# Side-chain replacements in an antibody Fv against ribosomal protein bS6

The target is small ribosomal subunit protein bS6 from Onion yellows phytoplasma.

Target sequence: MKKYEIMYILRPNLDSKDVKKINDTLQNVFLQAPNQILEQNEIGLKDLAYLIDNHKKGYYNWLMVKADNDAVLEFNRIVKITEEIIRFIFIKDKE

Starting Fv, with its heavy (HC) and light (LC) chains each numbered sequentially: VH: QLQLQESGPGLVKPSETLTLTCTVSGGSISSSYLYLVWIRQPPGKGLEWIGHIKYGGSANYNPSLKSRVTVSVDTSKNQFSLKLNSVAATDTALYYCARYFWFEGILLQSIWGQGTLVTVSS VL: QSALTQPASVSGSPGQSITISCTGTSSDIGANDLVSWYQQHPGKAPELMIYKVSFRNSGVSDRFSGSKSGNTASLTISGLQAEDEADYYCSSVTSGGTEVFGGGTKLTVL

The two are predicted to dock like this:
Amino acid sequence: MKKYEIMYILRPNLDSKDVKKINDTLQNVFLQAPNQILEQNEIGLKDLAYLIDNHKKGYYNWLMVKADNDAVLEFNRIVKITEEIIRFIFIKDKE
Amino acid sequence: QLQLQESGPGLVKPSETLTLTCTVSGGSISSSYLYLVWIRQPPGKGLEWIGHIKYGGSANYNPSLKSRVTVSVDTSKNQFSLKLNSVAATDTALYYCARYFWFEGILLQSIWGQGTLVTVSS
Amino acid sequence: QSALTQPASVSGSPGQSITISCTGTSSDIGANDLVSWYQQHPGKAPELMIYKVSFRNSGVSDRFSGSKSGNTASLTISGLQAEDEADYYCSSVTSGGTEVFGGGTKLTVL
């Protein structure tokens, strides 16, 4: 079990139902014991530091999780097949 | 819900050391994107940045306070603290803690506590 | 003394536009685009309204806009409403990595 922080950014032109569905799908990976969501922060629509796929804005979501390797692999798998995610960053906490 | 709560003495005598603690609940202080910040507001006056500490990094301080101030982190308690030495009446203020979330030069969030009043008086 | 200069007060009537200035130096406002604006209602902590000169924080009305020219940043509030009555602070990150605030501006809605 290790601690991770995850930033994923959705494309800007999604309605709230689509955002909720994507967030639920990704977060459900960490709802099965022994995994845990330590913090969830739906930061929302913000400007991007640079253009991504010609978008100037993105829908920022940040998670802090405590997860095993299987959950991390599953999360990665789902992200890679989710076209609405335009950027994804996964950082293992040093502690 | 993410909340920051300042705690410490309401009254401090001149020349003593002020120590304040910020307890963070519903959120992390151990992210590479976070800055943990102290700001104060003297009664009837504006905001004054005191300093900050970046997780895994160094602290930075207001030059006018640098000789008297230290900010520190206790990750085991999810807390960070302000120590201000040799206080005077001009240090009387409402003291805020804050958590900034910075991502690639963008301030994504700036979340503040409610503030705690510290009076410096004999 | 604050590093950034703001007018002490501004006023406007409901529905009008007002602008609050924030003047610094080449070492702060002029050094980069890390300029923010905070709104503080009486008895409450400041809340972030604008970041990176002109980017609105989530949930902030598009009546709030920010800009910068040289060493002066500006906050403009259009369609002024009673709830906009508050104190407003600019902040800047200096070239030395410190933060500085303006002295604050009291906005009165007449």
């Amino acid at each position: 079990m290790k601690k991770y922080e995850i930033m994923y950014i959705l494309r800007p032109n999604l309605d709230s139902k689509d955002v909720k569905k994507i967030n639920d799908t990704l977060q459900n990976v960490f709802l099965q014991a022994p995994n845990q969501i330590l913090e969830q922060n739906e930061i929302g629509l913000k400007d991007l530091a640079y253009l991504i796929d010609n978008h100037k804005k993105g829908y920022y979501n940040w998670l802090m999780v405590k997860a095993d390797n299987d959950a991390v692999l599953e999360f990665n798998r789902i992200v890679k097949i989710t076209e609405e995610i335009i950027r994804f960053i996964f950082i293992k906490d040093k502690e | 819900q993410l909340q920051l709560q300042e705690s410490g003495p309401g009254l401090v005598k001149p020349s003593e050391t002020l120590t304040l603690t910020c307890t963070v609940s519903g959120g992390s202080i151990s992210s590479s994107y976070l800055y943990l910040v102290w700001i104060r507001q003297p009664p009837g006056k504006g905001l004054e940045w005191i300093g900050h500490i970046k997780y895994g990094g160094s602290a930075n301080y207001n030059p006018s306070l640098k000789s008297r101030v230290t900010v520190s982190v206790d990750t085991s308690k999810n807390q960070f603290s302000l120590k201000l030495n040799s206080v005077a009446a001009t240090d009387t203020a409402l003291y805020y803690c804050a958590r900034y979330f910075w991502f690639e030069g963008i301030l994504l969030q700036s979340i503040w506590g409610q503030g705690t009043l510290v009076t410096v008086s004999s | 003394q604050s590093a950034l200069t703001q007018p002490a007060s501004v006023s406007g009537s409901p529905g009008q536009s007002i602008t609050i200035s924030c003047t610094g130096t080449s070492s702060d406002i002029g050094a980069n685009d890390l300029v923010s604006w905070y709104q503080q209602h009486p008895g409450k902590a400041p809340e972030l309204m604008i970041y990176k000169v002109s980017f609105r924080n989530s949930g902030v009305s598009d009546r709030f806009s920010g800009s910068k020219s040289g060493n002066t940043a500006s906050l403009t509030i259009s369609g002024l409403q009673a709830e906009d009555e508050a104190d407003y602070y600019c902040s800047s990150v200096t070239s030395g990595g410190t933060e500085v605030f303006g002295g604050g501006t009291k906005l009165t809605v007449l």

All structures and binding outcomes described here are computed predictions, not measurements.

## LC N57W

With LC N57W, the model suggests, the binder may well bind the target more avidly. In CDR-L2, asparagine hydrogen-bonds to target K46, whereas tryptophan only grazes it. Elsewhere, HC S28 and HC I106 gain packing on target W62 and D47, respectively. The local contacts do not explain the improvement, but this variant becomes the incumbent, the best design so far and the basis for further replacements.

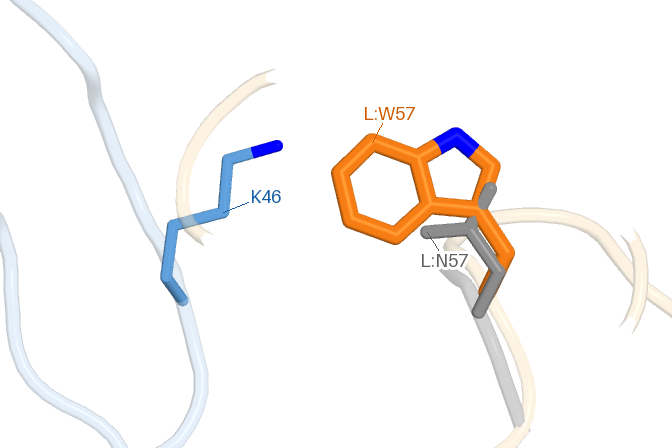
LC N57W near target K46, with the old binder laid onto the new pose; the old side chain is gray, the new one orange and target residues blue. The close-ups each come from a single predicted structure, whose polar contacts are dashed; only those that persist from model to model count as bonds in the text.

## HC S31F and HC F101S

Applied to the incumbent, HC S31F with HC F101S is predicted to be highly detrimental to binding. HC S31 hydrogen-bonds to target E5 and touches W62, while HC F101 covers target M7, I43 and W62. The variant cannot be placed reliably on the target. Lost hydrophobic cover and crowding near E5 are both plausible causes.

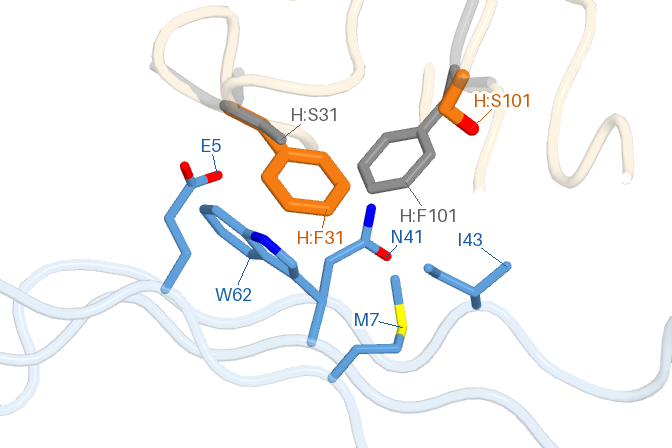
HC S31F and HC F101S with target E5, M7, N41, I43 and W62.

## HC L108F

According to the structural model, HC L108F greatly decreases binding. This CDR-H3 leucine lies against target I43, K46 and Y60, and its backbone hydrogen-bonds to K46. Phenylalanine reaches target M7 but loses both interactions with K46, suggesting that hydrophobicity is insufficient without the appropriate shape.

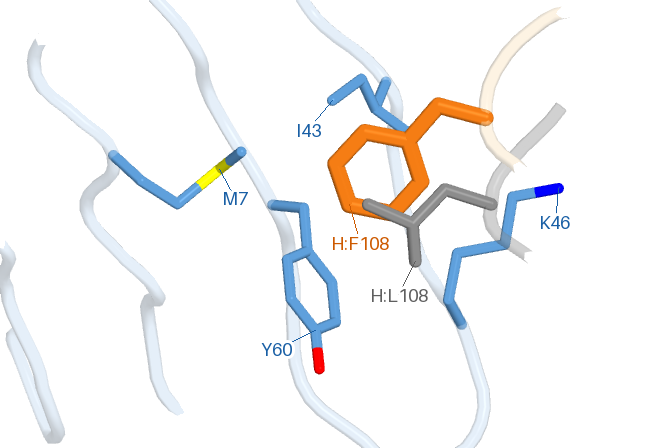
HC L108F among target M7, I43, K46 and Y60.

## HC I106L

For the HC I106L variant, predicted binding probably persists unchanged. Both isomers rest against target D47, L48 and A49, so this CDR-H3 position appears tolerant of altered branching. The incumbent stands.

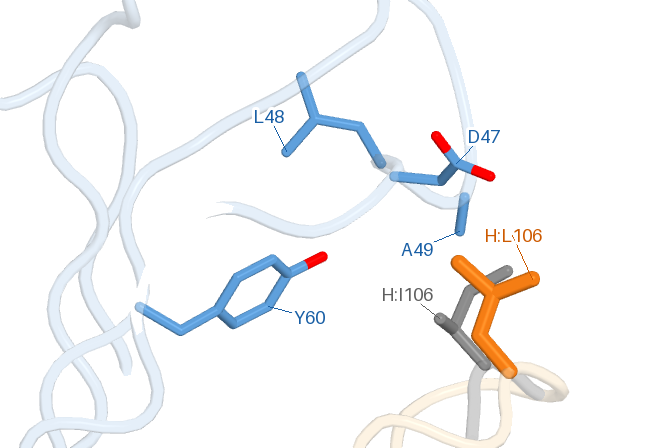
HC I106L beside target D47, L48, A49 and Y60.

## HC S28I and LC W57D

With HC S28I and LC W57D, the binder is expected to bind more avidly. In CDR-H1, serine hydrogen-bonds to target E39 and touches W62; isoleucine spans L38, E39, W62 and M64 and bonds to E39 through its backbone. The LC aspartate turns a glancing contact with target K46 into a salt bridge. HC R99 also gains a salt bridge to target E39, although HC S32 loses its bonds to target E5. Broader packing or better charge pairing could account for the gain, and both replacements are carried forward.

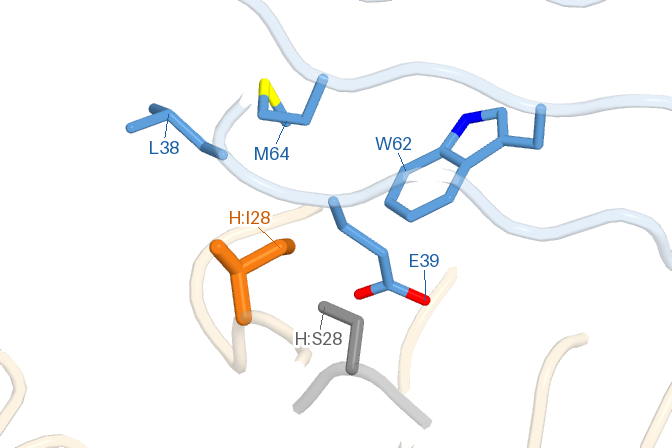
HC S28I with target L38, E39, W62 and M64.

## HC L108M and LC R56S

Applied together, HC L108M and LC R56S are predicted to impair binding severely. Methionine touches target M7 and Y60 but gives up leucine's hold on I43 and K46. The LC serine bonds through its backbone to target D47, which arginine scarcely reached. The pose shifts and HC I28 loses target L38 and E39, so the penalty may be spread across the interface.

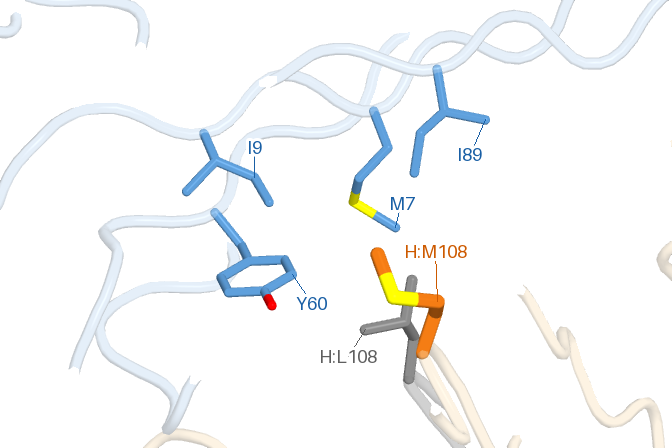
HC L108M near target M7, I9, Y60 and I89, with the old binder laid onto the new pose.

## HC Y33N and LC F55A

In the structural model, HC Y33N with LC F55A leaves binding essentially unaffected. Asparagine exchanges tyrosine's packing on target E5 for a hydrogen bond, and alanine preserves phenylalanine's contact with target D47. Neither ring seems essential, though opposing effects could cancel. Neither replacement is kept.

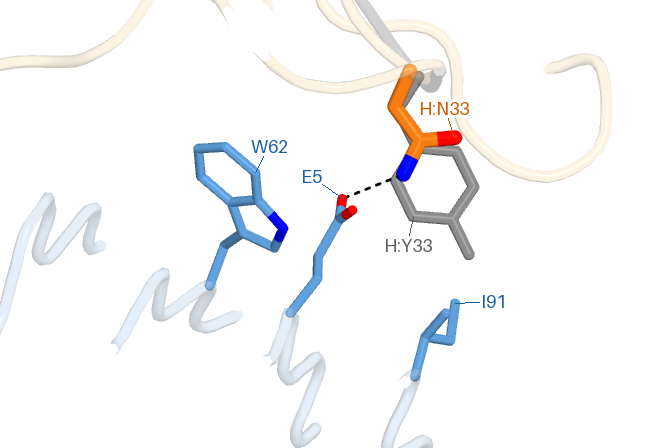
HC Y33N near target E5, W62 and I91.

## HC S32R and HC I106L

For the variant carrying HC S32R and HC I106L, modelled binding probably improves. Arginine reaches target I91 from a CDR-H1 position where serine had no stable contact, while leucine touches target A49 just as isoleucine did. The earlier neutrality of HC I106L points to the arginine, although that comparison involves a different background. Both replacements enter the incumbent.

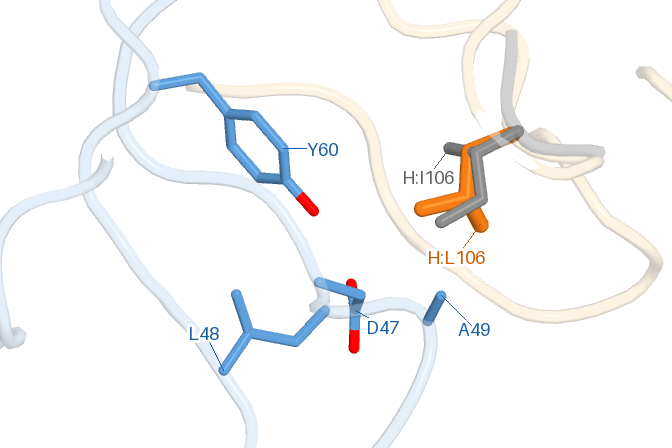
HC I106L with target D47, L48, A49 and Y60.

## HC I28S and HC Y33F

With HC I28S and HC Y33F, the modelled binder may well bind less avidly. Serine hydrogen-bonds to target E39 but abandons isoleucine's packing on L38, E39, W62 and M64. The ring at HC 33 moves from target E5 to W62 and I91. Uncovering the patch beneath HC 28 is a plausible cause, though this pair does not isolate it.

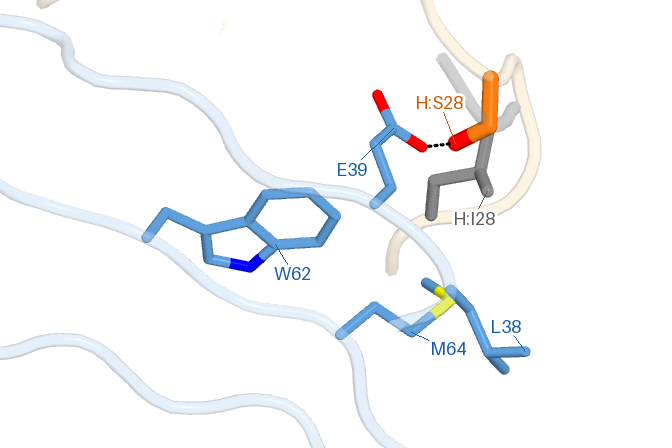
HC I28S beside target L38, E39, W62 and M64.

## HC Q109M

Applied to the incumbent, HC Q109M is predicted to be detrimental to binding. This CDR-H3 glutamine hydrogen-bonds to target N41 and leans on I43. Methionine touches both residues but lacks the amide, which suggests that the hydrogen bond is worth more than the packing that replaces it.

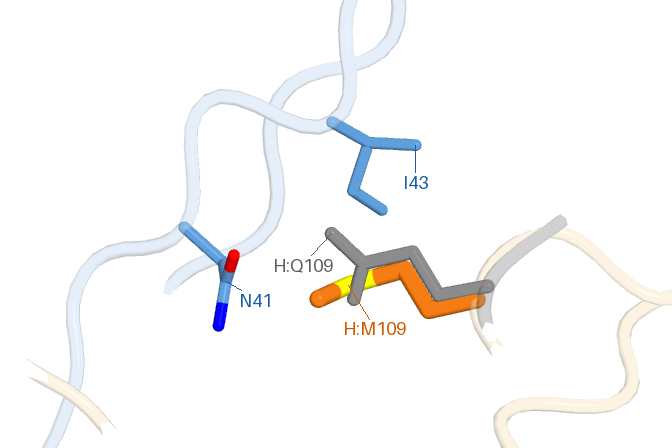
HC Q109M with target N41 and I43.

## HC L108P

According to the structural model, HC L108P sharply decreases binding. Leucine's packing on target I43, K46 and Y60 dwindles to a marginal contact with K46, and the backbone hydrogen bond disappears. Proline lacks an amide hydrogen and restricts backbone geometry, so it may also distort CDR-H3, where HC F103 and HC Q109 lose contacts.

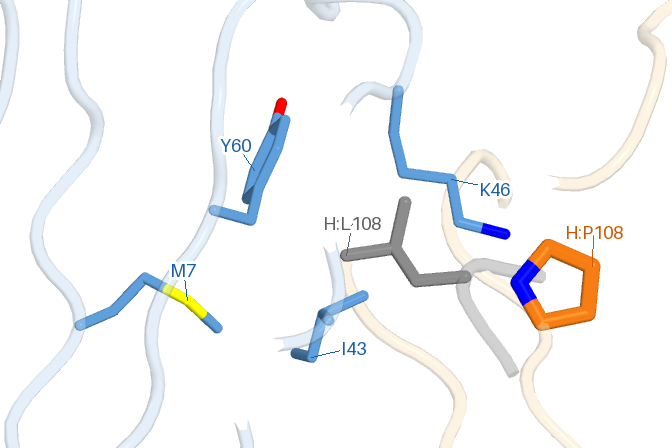
HC L108P among target M7, I43, K46 and Y60.

## HC I28T

For the HC I28T variant, predicted binding probably deteriorates. Threonine retains target E39 and W62 but loses L38, M64 and the backbone bond to E39. Since both side chains are β-branched, this single replacement suggests that isoleucine's greater reach and nonpolar surface matter.

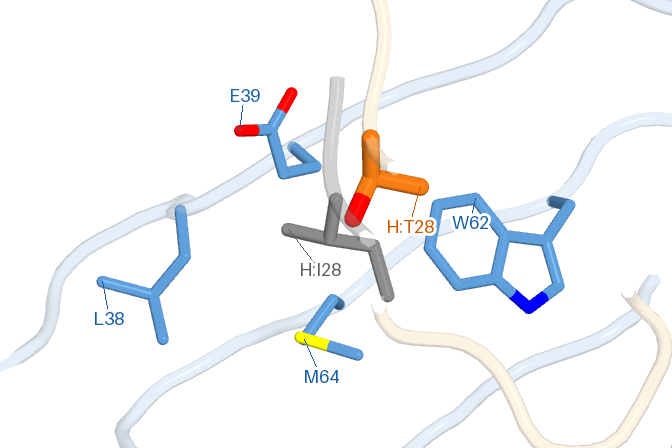
HC I28T near target L38, E39, W62 and M64.

## HC G27R and HC R32I

With HC G27R and HC R32I, the binder is expected to bind far less avidly. Glycine hardly meets target E39, whereas the new arginine forms a salt bridge with it and hydrogen-bonds to N41. Isoleucine at HC 32 keeps target I91 and adds E5. However, HC R99 loses its own bridge to E39, and HC I28 leaves target L38. The new contacts may displace more valuable ones.

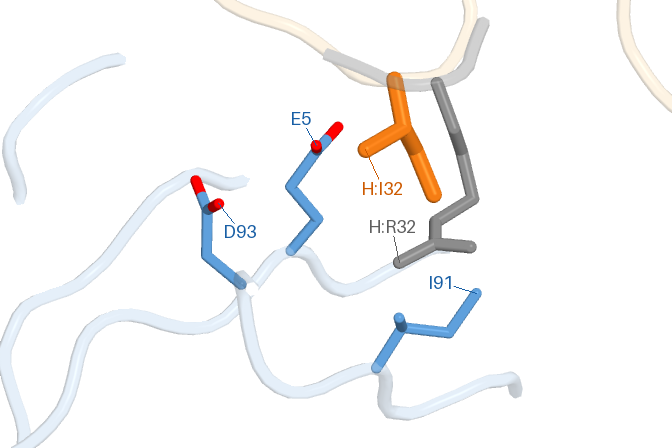
HC R32I with target E5, I91 and D93.

## HC S31K and HC F103I

Applied jointly, HC S31K and HC F103I are predicted to be very damaging to binding. Lysine trades serine's hydrogen bond to target E5 for a salt bridge to D93 and contact with M64. In CDR-H3, phenylalanine spans target M7, Y60, R87 and I89, while isoleucine merely brushes M7. Losing this broad aromatic contact may dominate, although the two effects cannot be separated.

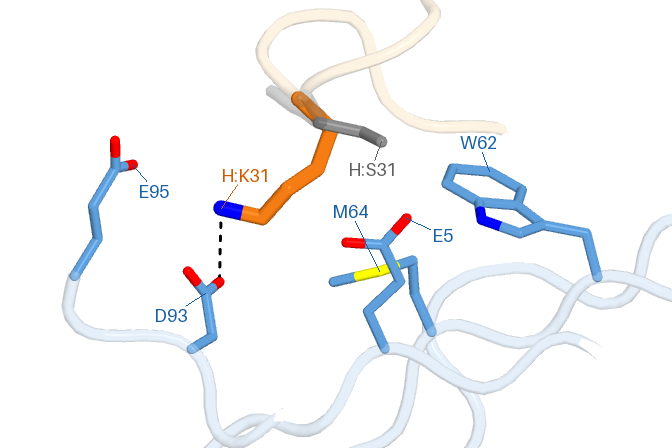
HC S31K near target E5, W62, M64, D93 and E95.

## HC I28Y and HC L34V

In the structural model, HC I28Y with HC L34V decreases binding. Tyrosine keeps isoleucine's contacts with target E39 and M64 but loses L38 and W62, and the shorter valine gives up leucine's contact with W62. Both replacements thus withdraw from the same tryptophan, which may explain the decline.

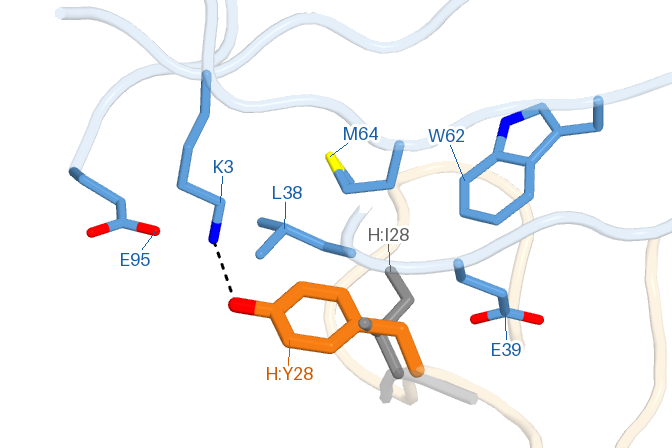
HC I28Y with target K3, L38, E39, W62, M64 and E95.

## HC G27N and LC F55Y

For the variant with HC G27N and LC F55Y, computed binding probably weakens. Asparagine lies against target E39, which glycine only skimmed, and tyrosine meets target D47 as phenylalanine did. HC I28, however, loses target L38, W62 and M64. As with arginine, a side chain at HC 27 may disturb its neighbour, but neither replacement at that position occurs alone.

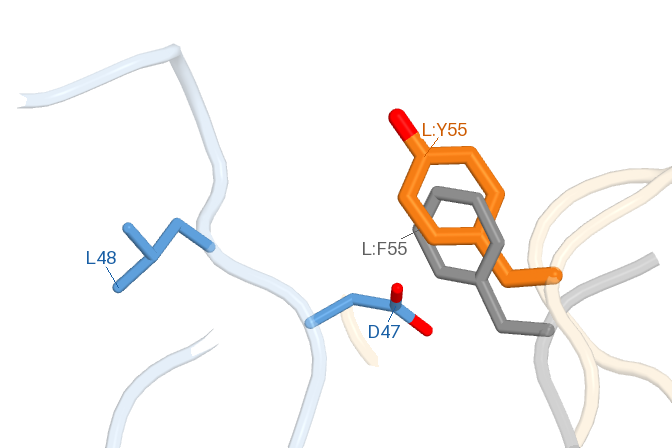
LC F55Y beside target D47 and L48.

## HC I28K and HC R99L

With HC I28K and HC R99L, the modelled binder may well bind much less avidly. Of isoleucine's partners, lysine retains only target E39, without forming a salt bridge. Leucine loses arginine's bridge to E39 and finds no lasting contact. The loss of hydrophobic cover and of charge pairing could both contribute.

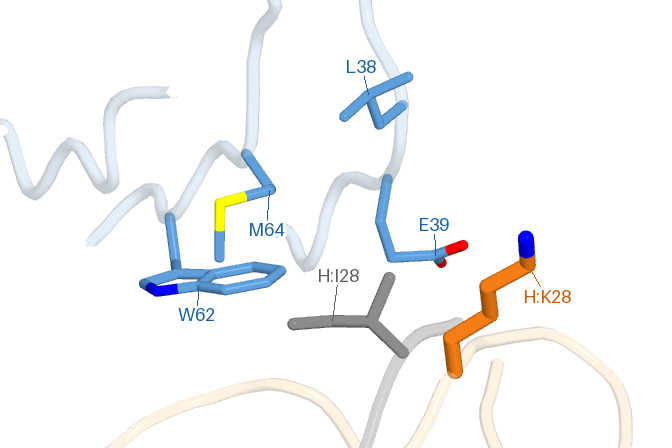
HC I28K near target L38, E39, W62 and M64.

## HC I28H and HC L108A

Applied to the incumbent, HC I28H with HC L108A is predicted to be strongly detrimental to binding. Histidine hydrogen-bonds to the backbone of target L38 but loses isoleucine's packing on E39, W62 and M64. Alanine preserves the backbone bond to target K46 and none of leucine's packing. Hydrogen bonds apparently cannot compensate for the combined loss.

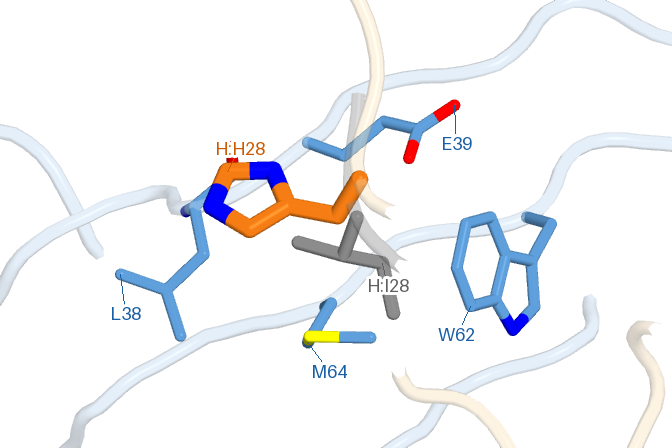
HC I28H with target L38, E39, W62 and M64.

## The design with HC S28I, HC S32R, HC I106L and LC N57D

The best design overall is the incumbent established by HC S32R and HC I106L. It is predicted to bind far better than the starting Fv, and its interface is modelled with confidence.

Its sequence: VH: QLQLQESGPGLVKPSETLTLTCTVSGGIISSRYLYLVWIRQPPGKGLEWIGHIKYGGSANYNPSLKSRVTVSVDTSKNQFSLKLNSVAATDTALYYCARYFWFEGLLLQSIWGQGTLVTVSS VL: QSALTQPASVSGSPGQSITISCTGTSSDIGANDLVSWYQQHPGKAPELMIYKVSFRDSGVSDRFSGSKSGNTASLTISGLQAEDEADYYCSSVTSGGTEVFGGGTKLTVL

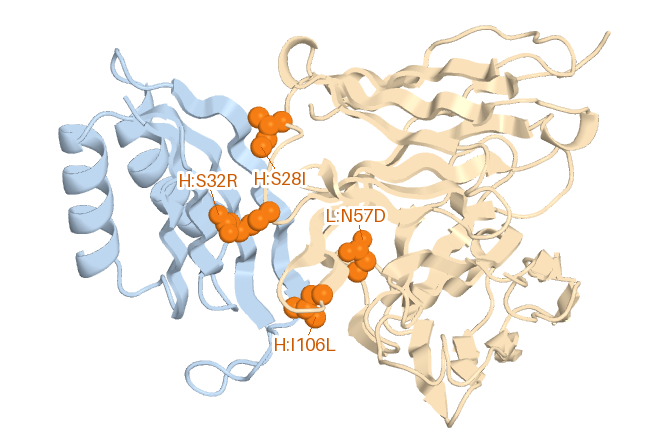
The whole complex, with the target pale blue, the binder pale orange and side chains that differ from the start as orange spheres.

The predictions favor closely fitted nonpolar side chains across the target's strands. Isoleucine at HC 28 covers target L38, W62 and M64, phenylalanines at HC 101 and HC 103 cover the surface around target M7, and leucine at HC 108 engages target I43, K46 and Y60. Single replacements support the isoleucine and leucine, whereas the evidence for the phenylalanines comes from pairs.

Around this core, the predictions favor complementary polar groups: HC Q109 for target N41 and, less directly established, HC R99 for target E39, LC D57 for target K46 and HC S31 for target E5. Arginine at HC 32 appears useful for reaching target I91, while HC 33, HC 106 and LC 55 seem more permissive.

They argue against replacing HC L108, placing polar or aromatic residues at HC 28, shrinking the two phenylalanines and, more tentatively, adding a side chain at HC G27. In these models, new hydrogen bonds and salt bridges do not rescue variants that give up core packing.